Engineer: A tryptophan on one of the target's helices stands out at this site, with several binder side chains gathered around it. The target is a polyketide cyclase/dehydrase/lipid transport protein from Micromonosporaceae, possibly just one domain of it.

Target sequence: MSRSSVTVGDHGSARHSVSVERVIASPAARIFDLLADPALHARLDGSGTVLGSHARNPRRLFPGATFTMDMRVRVPYRMWNSVVEFEENRRIAWRQELGHHVWRYELEPATDSATMVRETFDWSTCRAKWLIHAMSWAERNQRSMTATLDRLAALVERSY

Starting minibinder, 78 residues: QKRKMTKKEKKKALKFIKKVLKSGDEKEIKKAWKEFNKYLKKIGQNSPAYKEFKDMLFLLKNDPLFRYRFEEKIKELN

Structure prediction before any mutation:
């Protein structure tokens, strides 16, 4: 498995973001299809908070799609998301609709069979940015984000 | 142009949130809300600090992950 790296944004639009990167031994299209399938998000989620996809979610995300995830942090709850960036095989991002922070995935082909994947937690549009800083949430997310990319790699690389 | 919250305003907000999150007593929670609402009225609805406090309270009330992460941080500080 390829090593992950972490980047913390601190100027411009990147001032309120943290990223992790990993090379995954898979073509970008396959990785993108897994990210665009909300039913797989619970298997990819490195934080352990996603239980599953709501039955009414689309089978594949698309530009402007809304989708609901069943969540658990001590107790179950629902979280609504909207797809805000979508470029087939290159970029997908969704905004969590309560806090307005954004989860973004960017795919850059490294070779025909390997892709650099960047996962970003972006709180530049978050309702309470100072509270995210006060909670060290970005730092805590780095570990979960690395785990997510590791799970994504394991899912695409196994059985093939 | 927006004004950032001062250190005093941030400290006031954190003290209030800490009291609400640690209290299991509904009367203490209601009292804390009453006192904090007086503070919000004092700073006014047009104040940037008012908007930041309202957003903070909204997230802590309605987003369990946000609240859980805040509770974790409070434990680390004590």
């Amino acid at each position: 498995m390829s090593r992950s790296s972490v980047t913390v944004g601190d100027h411009g639009s990147a001032r309120h973001s943290v990223s992790v990167e990993r090379v995954i031994a898979s073509p970008a299209a396959r990785i993108f299809d897994l990210l665009a399938d909300p039913a797989l998000h619970a298997r990819l989620d490195g934080s352990g908070t996603v239980l599953g996809s709501h039955a009414r979610n689309p089978r594949r995300l698309f530009p402007g799609a809304t989708f609901t995830m069943d969540m658990r942090v001590r107790v179950p709850y629902r979280m609504w998301n909207s797809v805000v960036e979508f470029e087939e095989n290159r970029r997908i991002a969704w905004r969590q609709e309560l806090g307005h922070h954004v989860w973004r995935y960017e795919l850059e082909p490294a070779t025909d069979s390997a892709t650099m994947v960047r996962e970003t937690f972006d709180w530049s549009t978050c309702r309470a940015k100072w509270l995210i800083h006060a909670m060290s949430w970005a730092e805590r997310n780095q570990r979960s984000m690395t785990a997510t990319l590791d799970r994504l790699a394991a899912l695409v690389e196994r059985s093939y | 142009q927006k004004r950032k919250m001062t250190k005093k305003e941030k400290k006031k907000a954190l003290k209030f949130i800490k009291k609400v999150l640690k209290s299991g007593d509904e009367k203490e929670i209601k009292k804390a809300w009453k006192e904090f609402n007086k503070y919000l009225k004092k700073i006014g609805q047009n104040s940037p600090a008012y908007k930041e406090f309202k957003d903070m309270l909204f997230l802590l009330k309605n987003d369990p992950l946000f609240r859980y992460r805040f509770e974790e941080k409070i434990k680390e500080l004590n």

Analyst: That is the target's W130, contacted by the binder's helices 1 and 3. Binder helix 4 lies along the target's V73, Y77, M135 and W137, between its R74 and R140. Every structure and effect on binding here is computed rather than measured. Each step makes its swaps in the binder, starting from the best design so far, and they carry forward only if the prediction improves.

Engineer: Quick sanity check on D63E with E71Q: gain, loss, or wash?

Analyst: A predicted loss. The binder's D63, in the loop before helix 4, hydrogen-bonds to target Q96, and its E71 forms a salt bridge with target R74. One swap lengthens an acid, the other removes a charge, and the variant cannot be placed reliably. Either could be responsible.

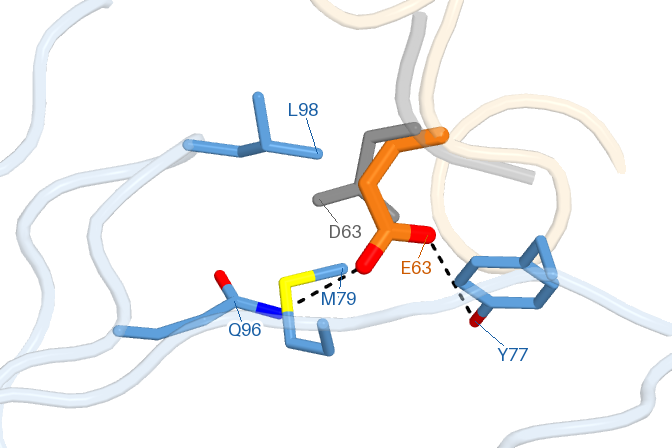
D63E near target Y77, Q96 and L98, with the old side chain gray, the new one orange and target residues blue. Only one of the repeated predictions is pictured each time, with dashes for its possible hydrogen bonds; the text counts only contacts that most of the models share.

Engineer: If we introduce M5L, L14F and E71D, should we expect the binder to improve?

Analyst: Yes, a large improvement is expected, and all three stay. On binder helix 1, L14 rests on target W130, whereas F14 reaches target A134 and M135. The binder's F36, L40 and P48 now meet W130, while its K10 and E52 stop packing there and L5 only grazes it. D71 keeps the salt bridge to target R74. Better nonpolar enclosure of the tryptophan may explain the gain.

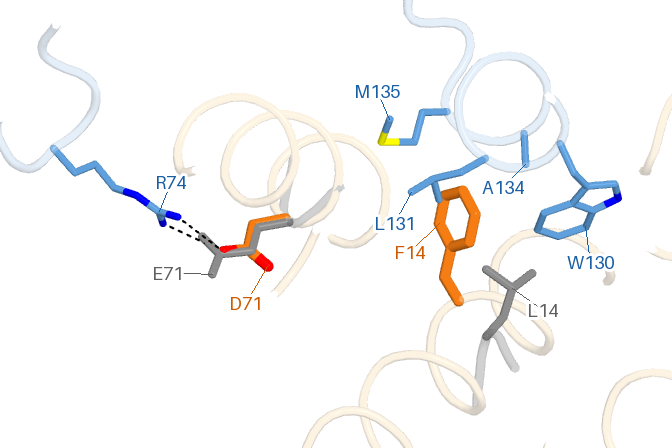
L14F and E71D with target R74, W130, A134 and M135.

Engineer: Does combining E52A, F58Y and L65Y help or hurt?

Analyst: It hurts badly in the prediction, leaving no trustworthy pose. The binder's E52 hydrogen-bonds to the backbone of target K129 and W130, which alanine's side chain cannot do. Binder F58 leans on target L98, and binder L65 on target V73 and W137, so the tyrosines may also crowd those surfaces.

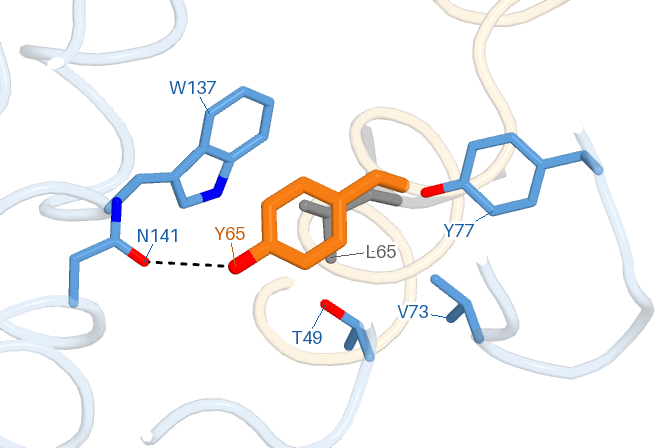
L65Y near target V73, Y77 and W137.

Engineer: L40Y and N62F: gain, loss, or wash?

Analyst: A large predicted loss. On binder helix 2, Y40 meets target W130 just as leucine does, and binder position 62 only brushes target L98 either way. Binder F70 leaves target L131 while binder F66 picks up target C126. Those shifts hardly explain the drop.

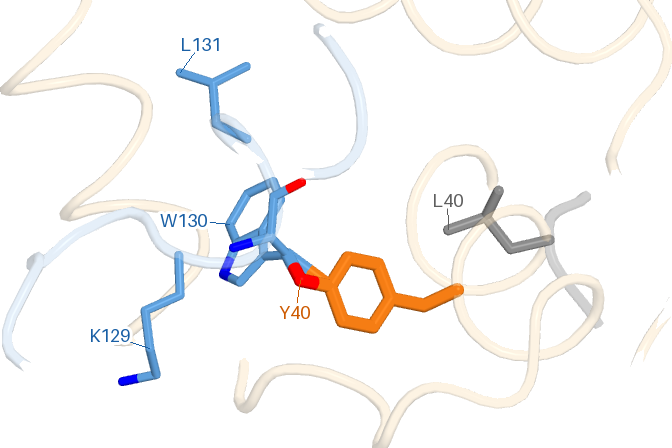
L40Y beside target K129, W130 and L131, with the old binder laid onto the new pose.

Engineer: Should we expect improvement from M56D, P64I and F66W?

Analyst: No, expect a steep decline, with no dependable pose. The binder's M56 nestles against target A128, W130 and L131, a nonpolar setting where aspartate would probably be costly. Helix 4 also loses the proline resting on target Y77, and takes a larger ring where F66 fits against target H101, I132 and W137.

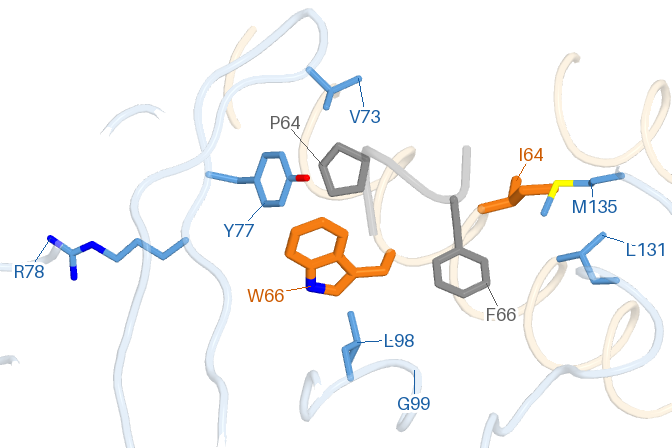
F66W and P64I near target Y77, L98 and L131, with the variant laid onto the earlier design's pose.

Engineer: Do K10A, A13V and D63F help or hurt?

Analyst: They hurt severely, by prediction, and the binder's placement becomes uncertain. Its K10 and A13 have only glancing contacts, but its D63 bonds to target Q96 and lies against target L98. Phenylalanine cannot make that hydrogen bond, so I suspect that swap most.

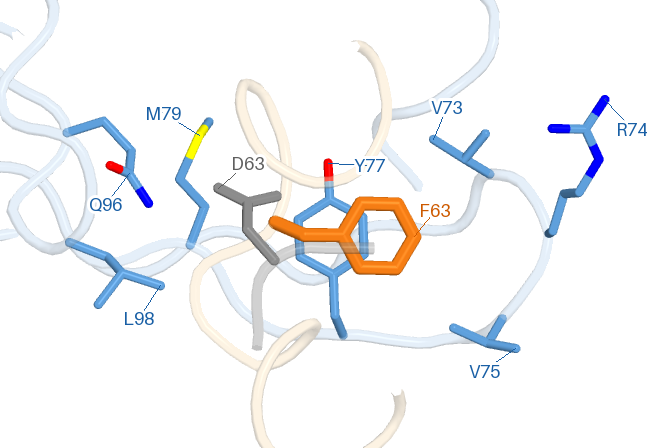
D63F near target Y77, M79, Q96 and L98.

Engineer: Quick check on A13I, D63A and D71E: gain, loss, or wash?

Analyst: A heavy predicted loss, again without a reliable pose. Isoleucine adds bulk beside target W130, glutamate lengthens the partner of target R74, and alanine forfeits the bond to target Q96. Longer, bulkier and smaller replacements for binder D63 all fare poorly, suggesting a need for both its polarity and its reach, though none comes alone.

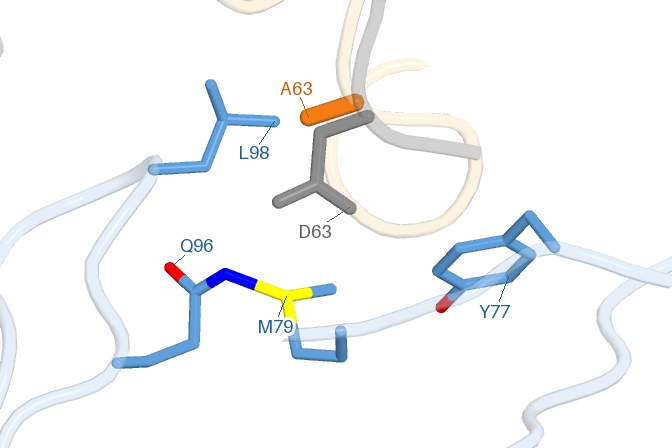
D63A near target Y77, Q96 and L98.

Engineer: If we introduce R3K, S23T and K73F, should the binder improve?

Analyst: No, expect a decline. The first two sit in binder loops with no lasting target contact. On helix 4, F73 keeps the lysine's packing against target M135 but loses its hydrogen bond to target S136, and binder R69 slips off M135. Those losses may account for it.

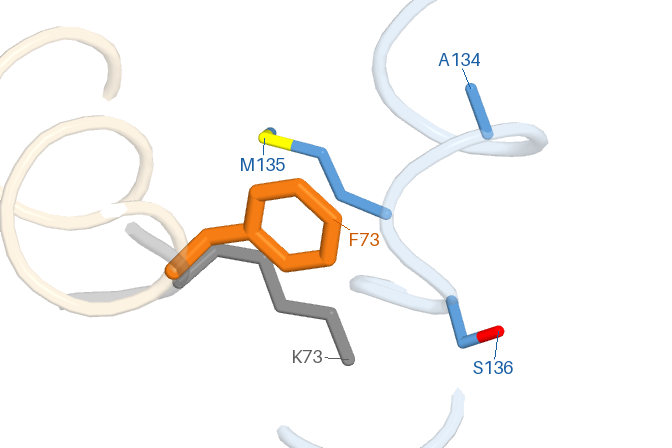
K73F beside target A134, M135 and S136.

Engineer: Does F14L with L65I and D71E help or hurt?

Analyst: It is predicted to hurt a great deal. The binder's L14 falls back from target A134 and M135 onto W130, and binder F36, L40 and P48 all lose that tryptophan. I65 and E71 keep their predecessors' partners. This undoes the earlier rearrangement, hinting that F14 supports it, although position 71 reverts too.

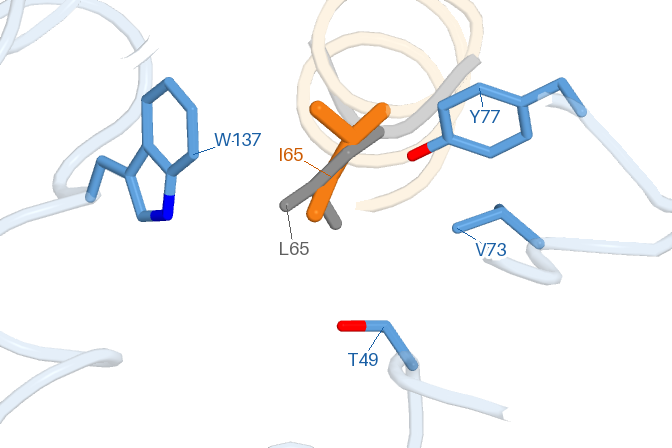
L65I near target V73, Y77 and W137.

Engineer: V20I, D55E and L60Y: gain, loss, or wash?

Analyst: A large computed loss. Binder position 20 stays off the target, and E55 lies against target R127 as aspartate does. On helix 3, however, L60 touches target L131 and Y60 holds no contact, while binder F66 loses target I132. Tyrosine may be too large there.

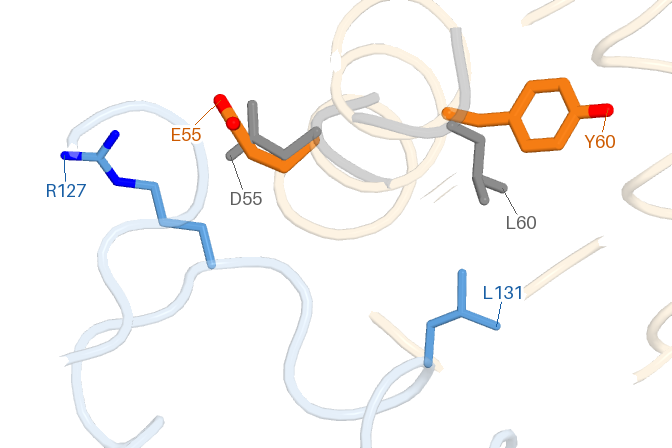
D55E and L60Y with target R127 and L131.

Engineer: Would you expect F36Y, E52Q and Y68F to improve things?

Analyst: No, expect a sharp decline. Binder position 36 still meets target W130, and 68 still meets target V73 and R74. But Q52 gives up the glutamate's contact with target A128 and its bonds to the K129 and W130 backbone, merely skimming R127. A carboxylate accepts backbone hydrogen bonds particularly well, so that seems the likeliest cause.

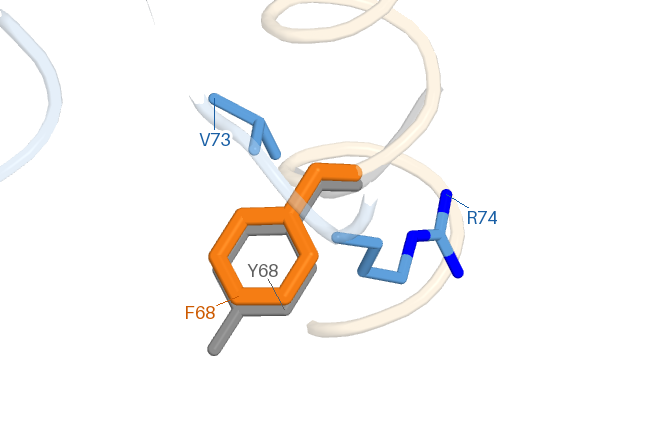
Y68F beside target V73 and R74.

Engineer: Do L60K and P64N help or hurt?

Analyst: They hurt greatly in the model, which finds no convincing pose. Lysine brings a charge where binder L60 touches target L131, and asparagine replaces the rigid proline against target Y77. Both plausibly spoil nonpolar contacts.

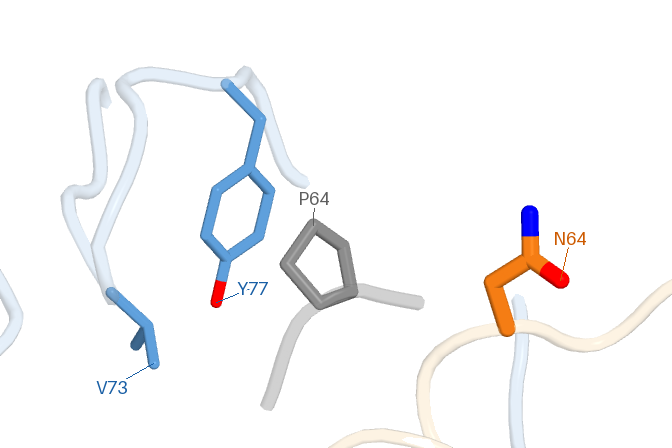
P64N near target V73 and Y77, with the variant laid onto the earlier design's pose.

Engineer: Sanity check on L65E and Y68E: gain, loss, or wash?

Analyst: A predicted gain, so both carry forward. On binder helix 4, E68 keeps the tyrosine's contact with target V73 and turns its packing on target R74 into a salt bridge. E65 lets go of V73 but retains target W137. Elsewhere, binder D55 pairs with target R127 and binder N46 makes a backbone hydrogen bond to W130, though binder E76 loses its bridge to target R140. Acids seem to suit this arginine-flanked surface.

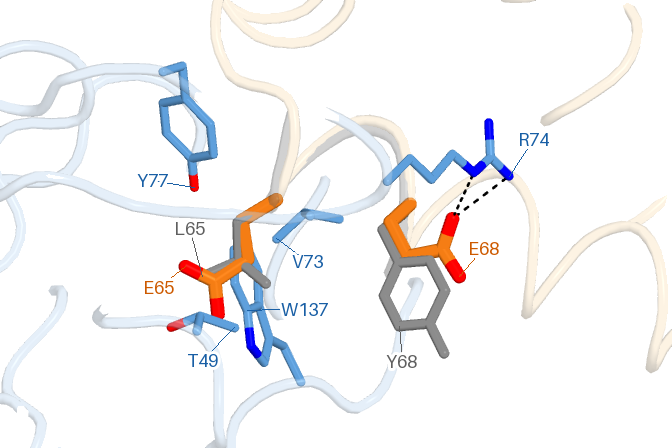
L65E and Y68E with target V73, R74, Y77 and W137.

Engineer: If we introduce F36L, S47T and E68Y, should we expect improvement?

Analyst: No, expect a major decline. The binder's L36 no longer holds target W130, and its A13 and L40 lose that ring too. Y68 trades the salt bridge with target R74 for simple packing, while loop position 47 stays off the target. Either disturbed region could be to blame.

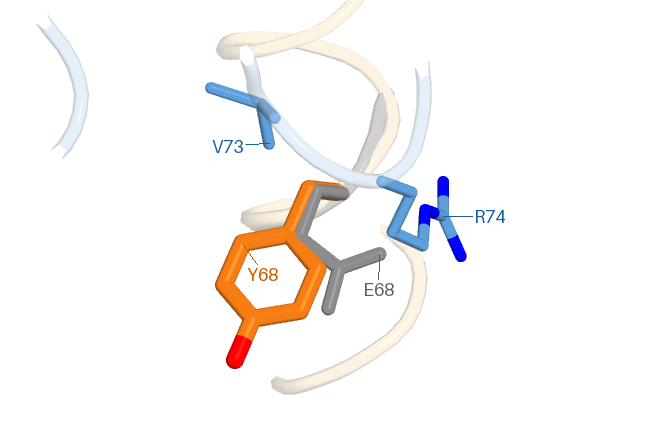
E68Y beside target V73 and R74.

Engineer: Do K10R, N62Q and R69L help or hurt?

Analyst: They are predicted to hurt considerably. The binder's K10 hydrogen-bonds to the backbone of target A134, and R10 loses that hold. Q62 settles against target L98, and L69 keeps target M135, W137 and R140 while removing a positive charge near R140. Those two look favorable, so the lost bond is my tentative explanation.

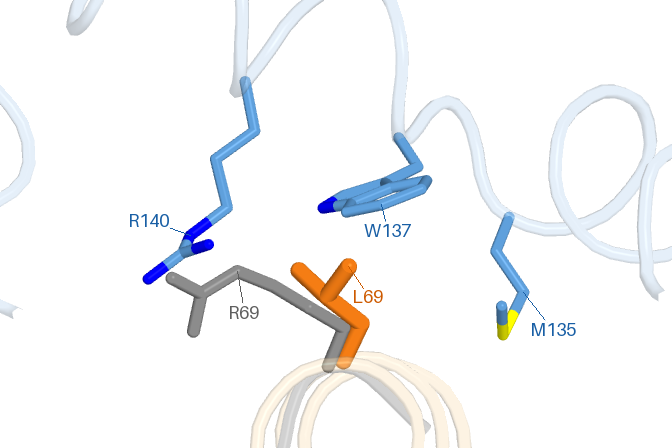
R69L with target M135, W137 and R140.

Engineer: Q1K with K73Y: gain, loss, or wash?

Analyst: A predicted loss. The binder's first residue moves from target H133 to target R15, bringing positive charges together. Y73 keeps target M135 and adds R140, but binder D55 loses its bridge to target R127. Repulsion or that broken pair may outweigh the added packing.

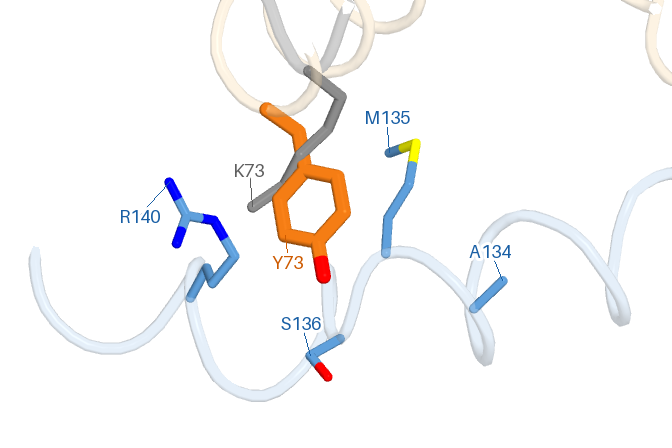
K73Y near target M135, S136 and R140.

Engineer: Should F14W and L59Y improve the binder?

Analyst: No, expect a large decline. Binder W14 adds target L131 and M135 to the phenylalanine's W130 and A134. Binder Y59 keeps target L98 and G99, reaches A128 and hydrogen-bonds to H101. Yet binder K10 loses its backbone bond, E52 loses A128 and F66 loses H101. The bigger rings may gain contacts by displacing their neighbors.

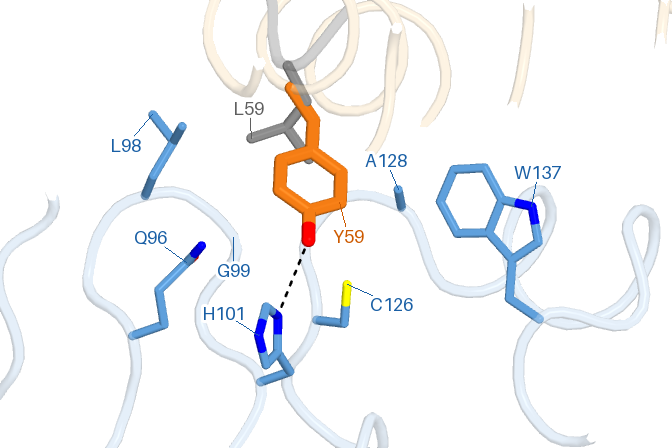
L59Y near target L98, G99, H101 and A128.

Engineer: Do R3K and F14H help or hurt?

Analyst: They hurt badly, as modelled. Binder position 3 loses only a faint touch on target H133. Binder H14 keeps target W130 but drops A134, binder F36 and L40 leave W130, and K10 loses its backbone bond. With leucine and tryptophan also in losing variants, position 14 seems to favor phenylalanine's size and nonpolar face.

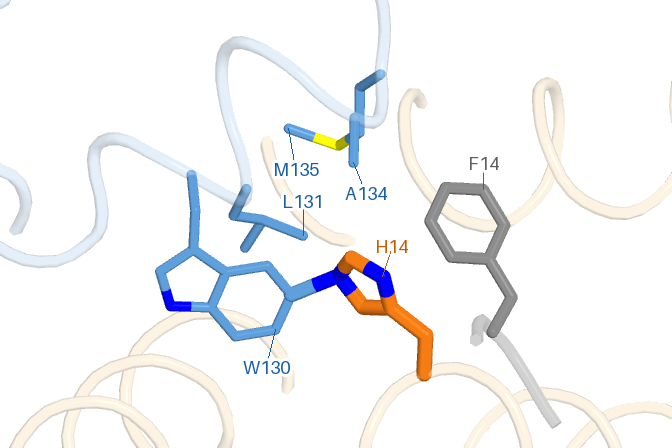
F14H with target W130, L131, A134 and M135.

Engineer: I17M, L60I and N62K: gain, loss, or wash?

Analyst: A predicted gain, and the swaps are kept. Binder M17 grazes target L131 as well as W130, I60 preserves the leucine's contact with L131, and K62 remains marginal at target L98. Binder K10 now packs against target A134, while L5 leaves W130. These small shifts don't clearly explain the improvement.

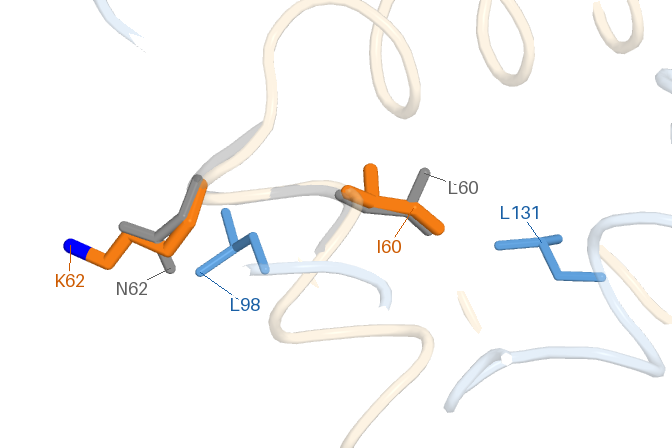
L60I and N62K with target L98 and L131.

Engineer: Which design is best overall?

Analyst: That one, with a confidently modelled interface and a far better prediction than the start. It carries M5L, L14F, I17M, L60I, N62K, L65E, Y68E and E71D.

Final sequence: QKRKLTKKEKKKAFKFMKKVLKSGDEKEIKKAWKEFNKYLKKIGQNSPAYKEFKDMLFLIKKDPEFRERFDEKIKELN

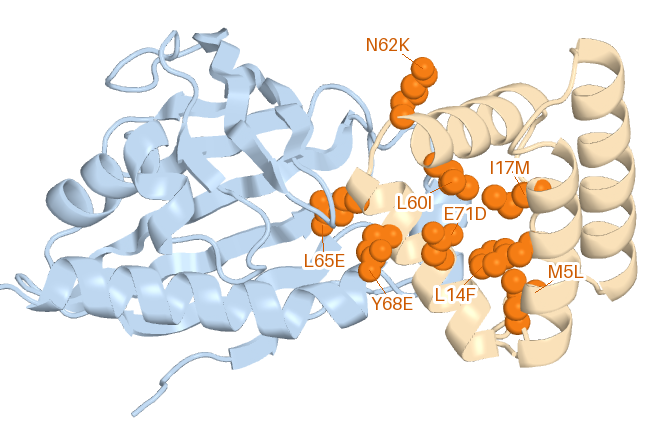
The final complex, with the target pale blue, the binder pale orange and side chains that differ from the start as orange spheres.

Engineer: So what does this target want from a binder?

Analyst: Since the swaps come in groups, each preference is an inference. The predictions favor a nonpolar enclosure for target W130 and L131, built from binder A13, F14, F36, L40, P48, M56 and leucine or isoleucine at 60. Binder F58 and L59 cover target L98, P64 rests on target Y77, and F66 fits against target H101, I132 and W137.

Around that core they favor precise polar partners: binder K10 for the target's A134 backbone, E52 for its K129 and W130 backbone, and D63 for its Q96. Acids at binder 55, 68 and 72 match target R127, R74 and R140, and glutamate at 65 can still lie against target W137.

They disfavor charges at binder 56 or 60, replacing E52 or D63, aromatics at 73, and larger rings where side chains already fit, even when those rings add contacts.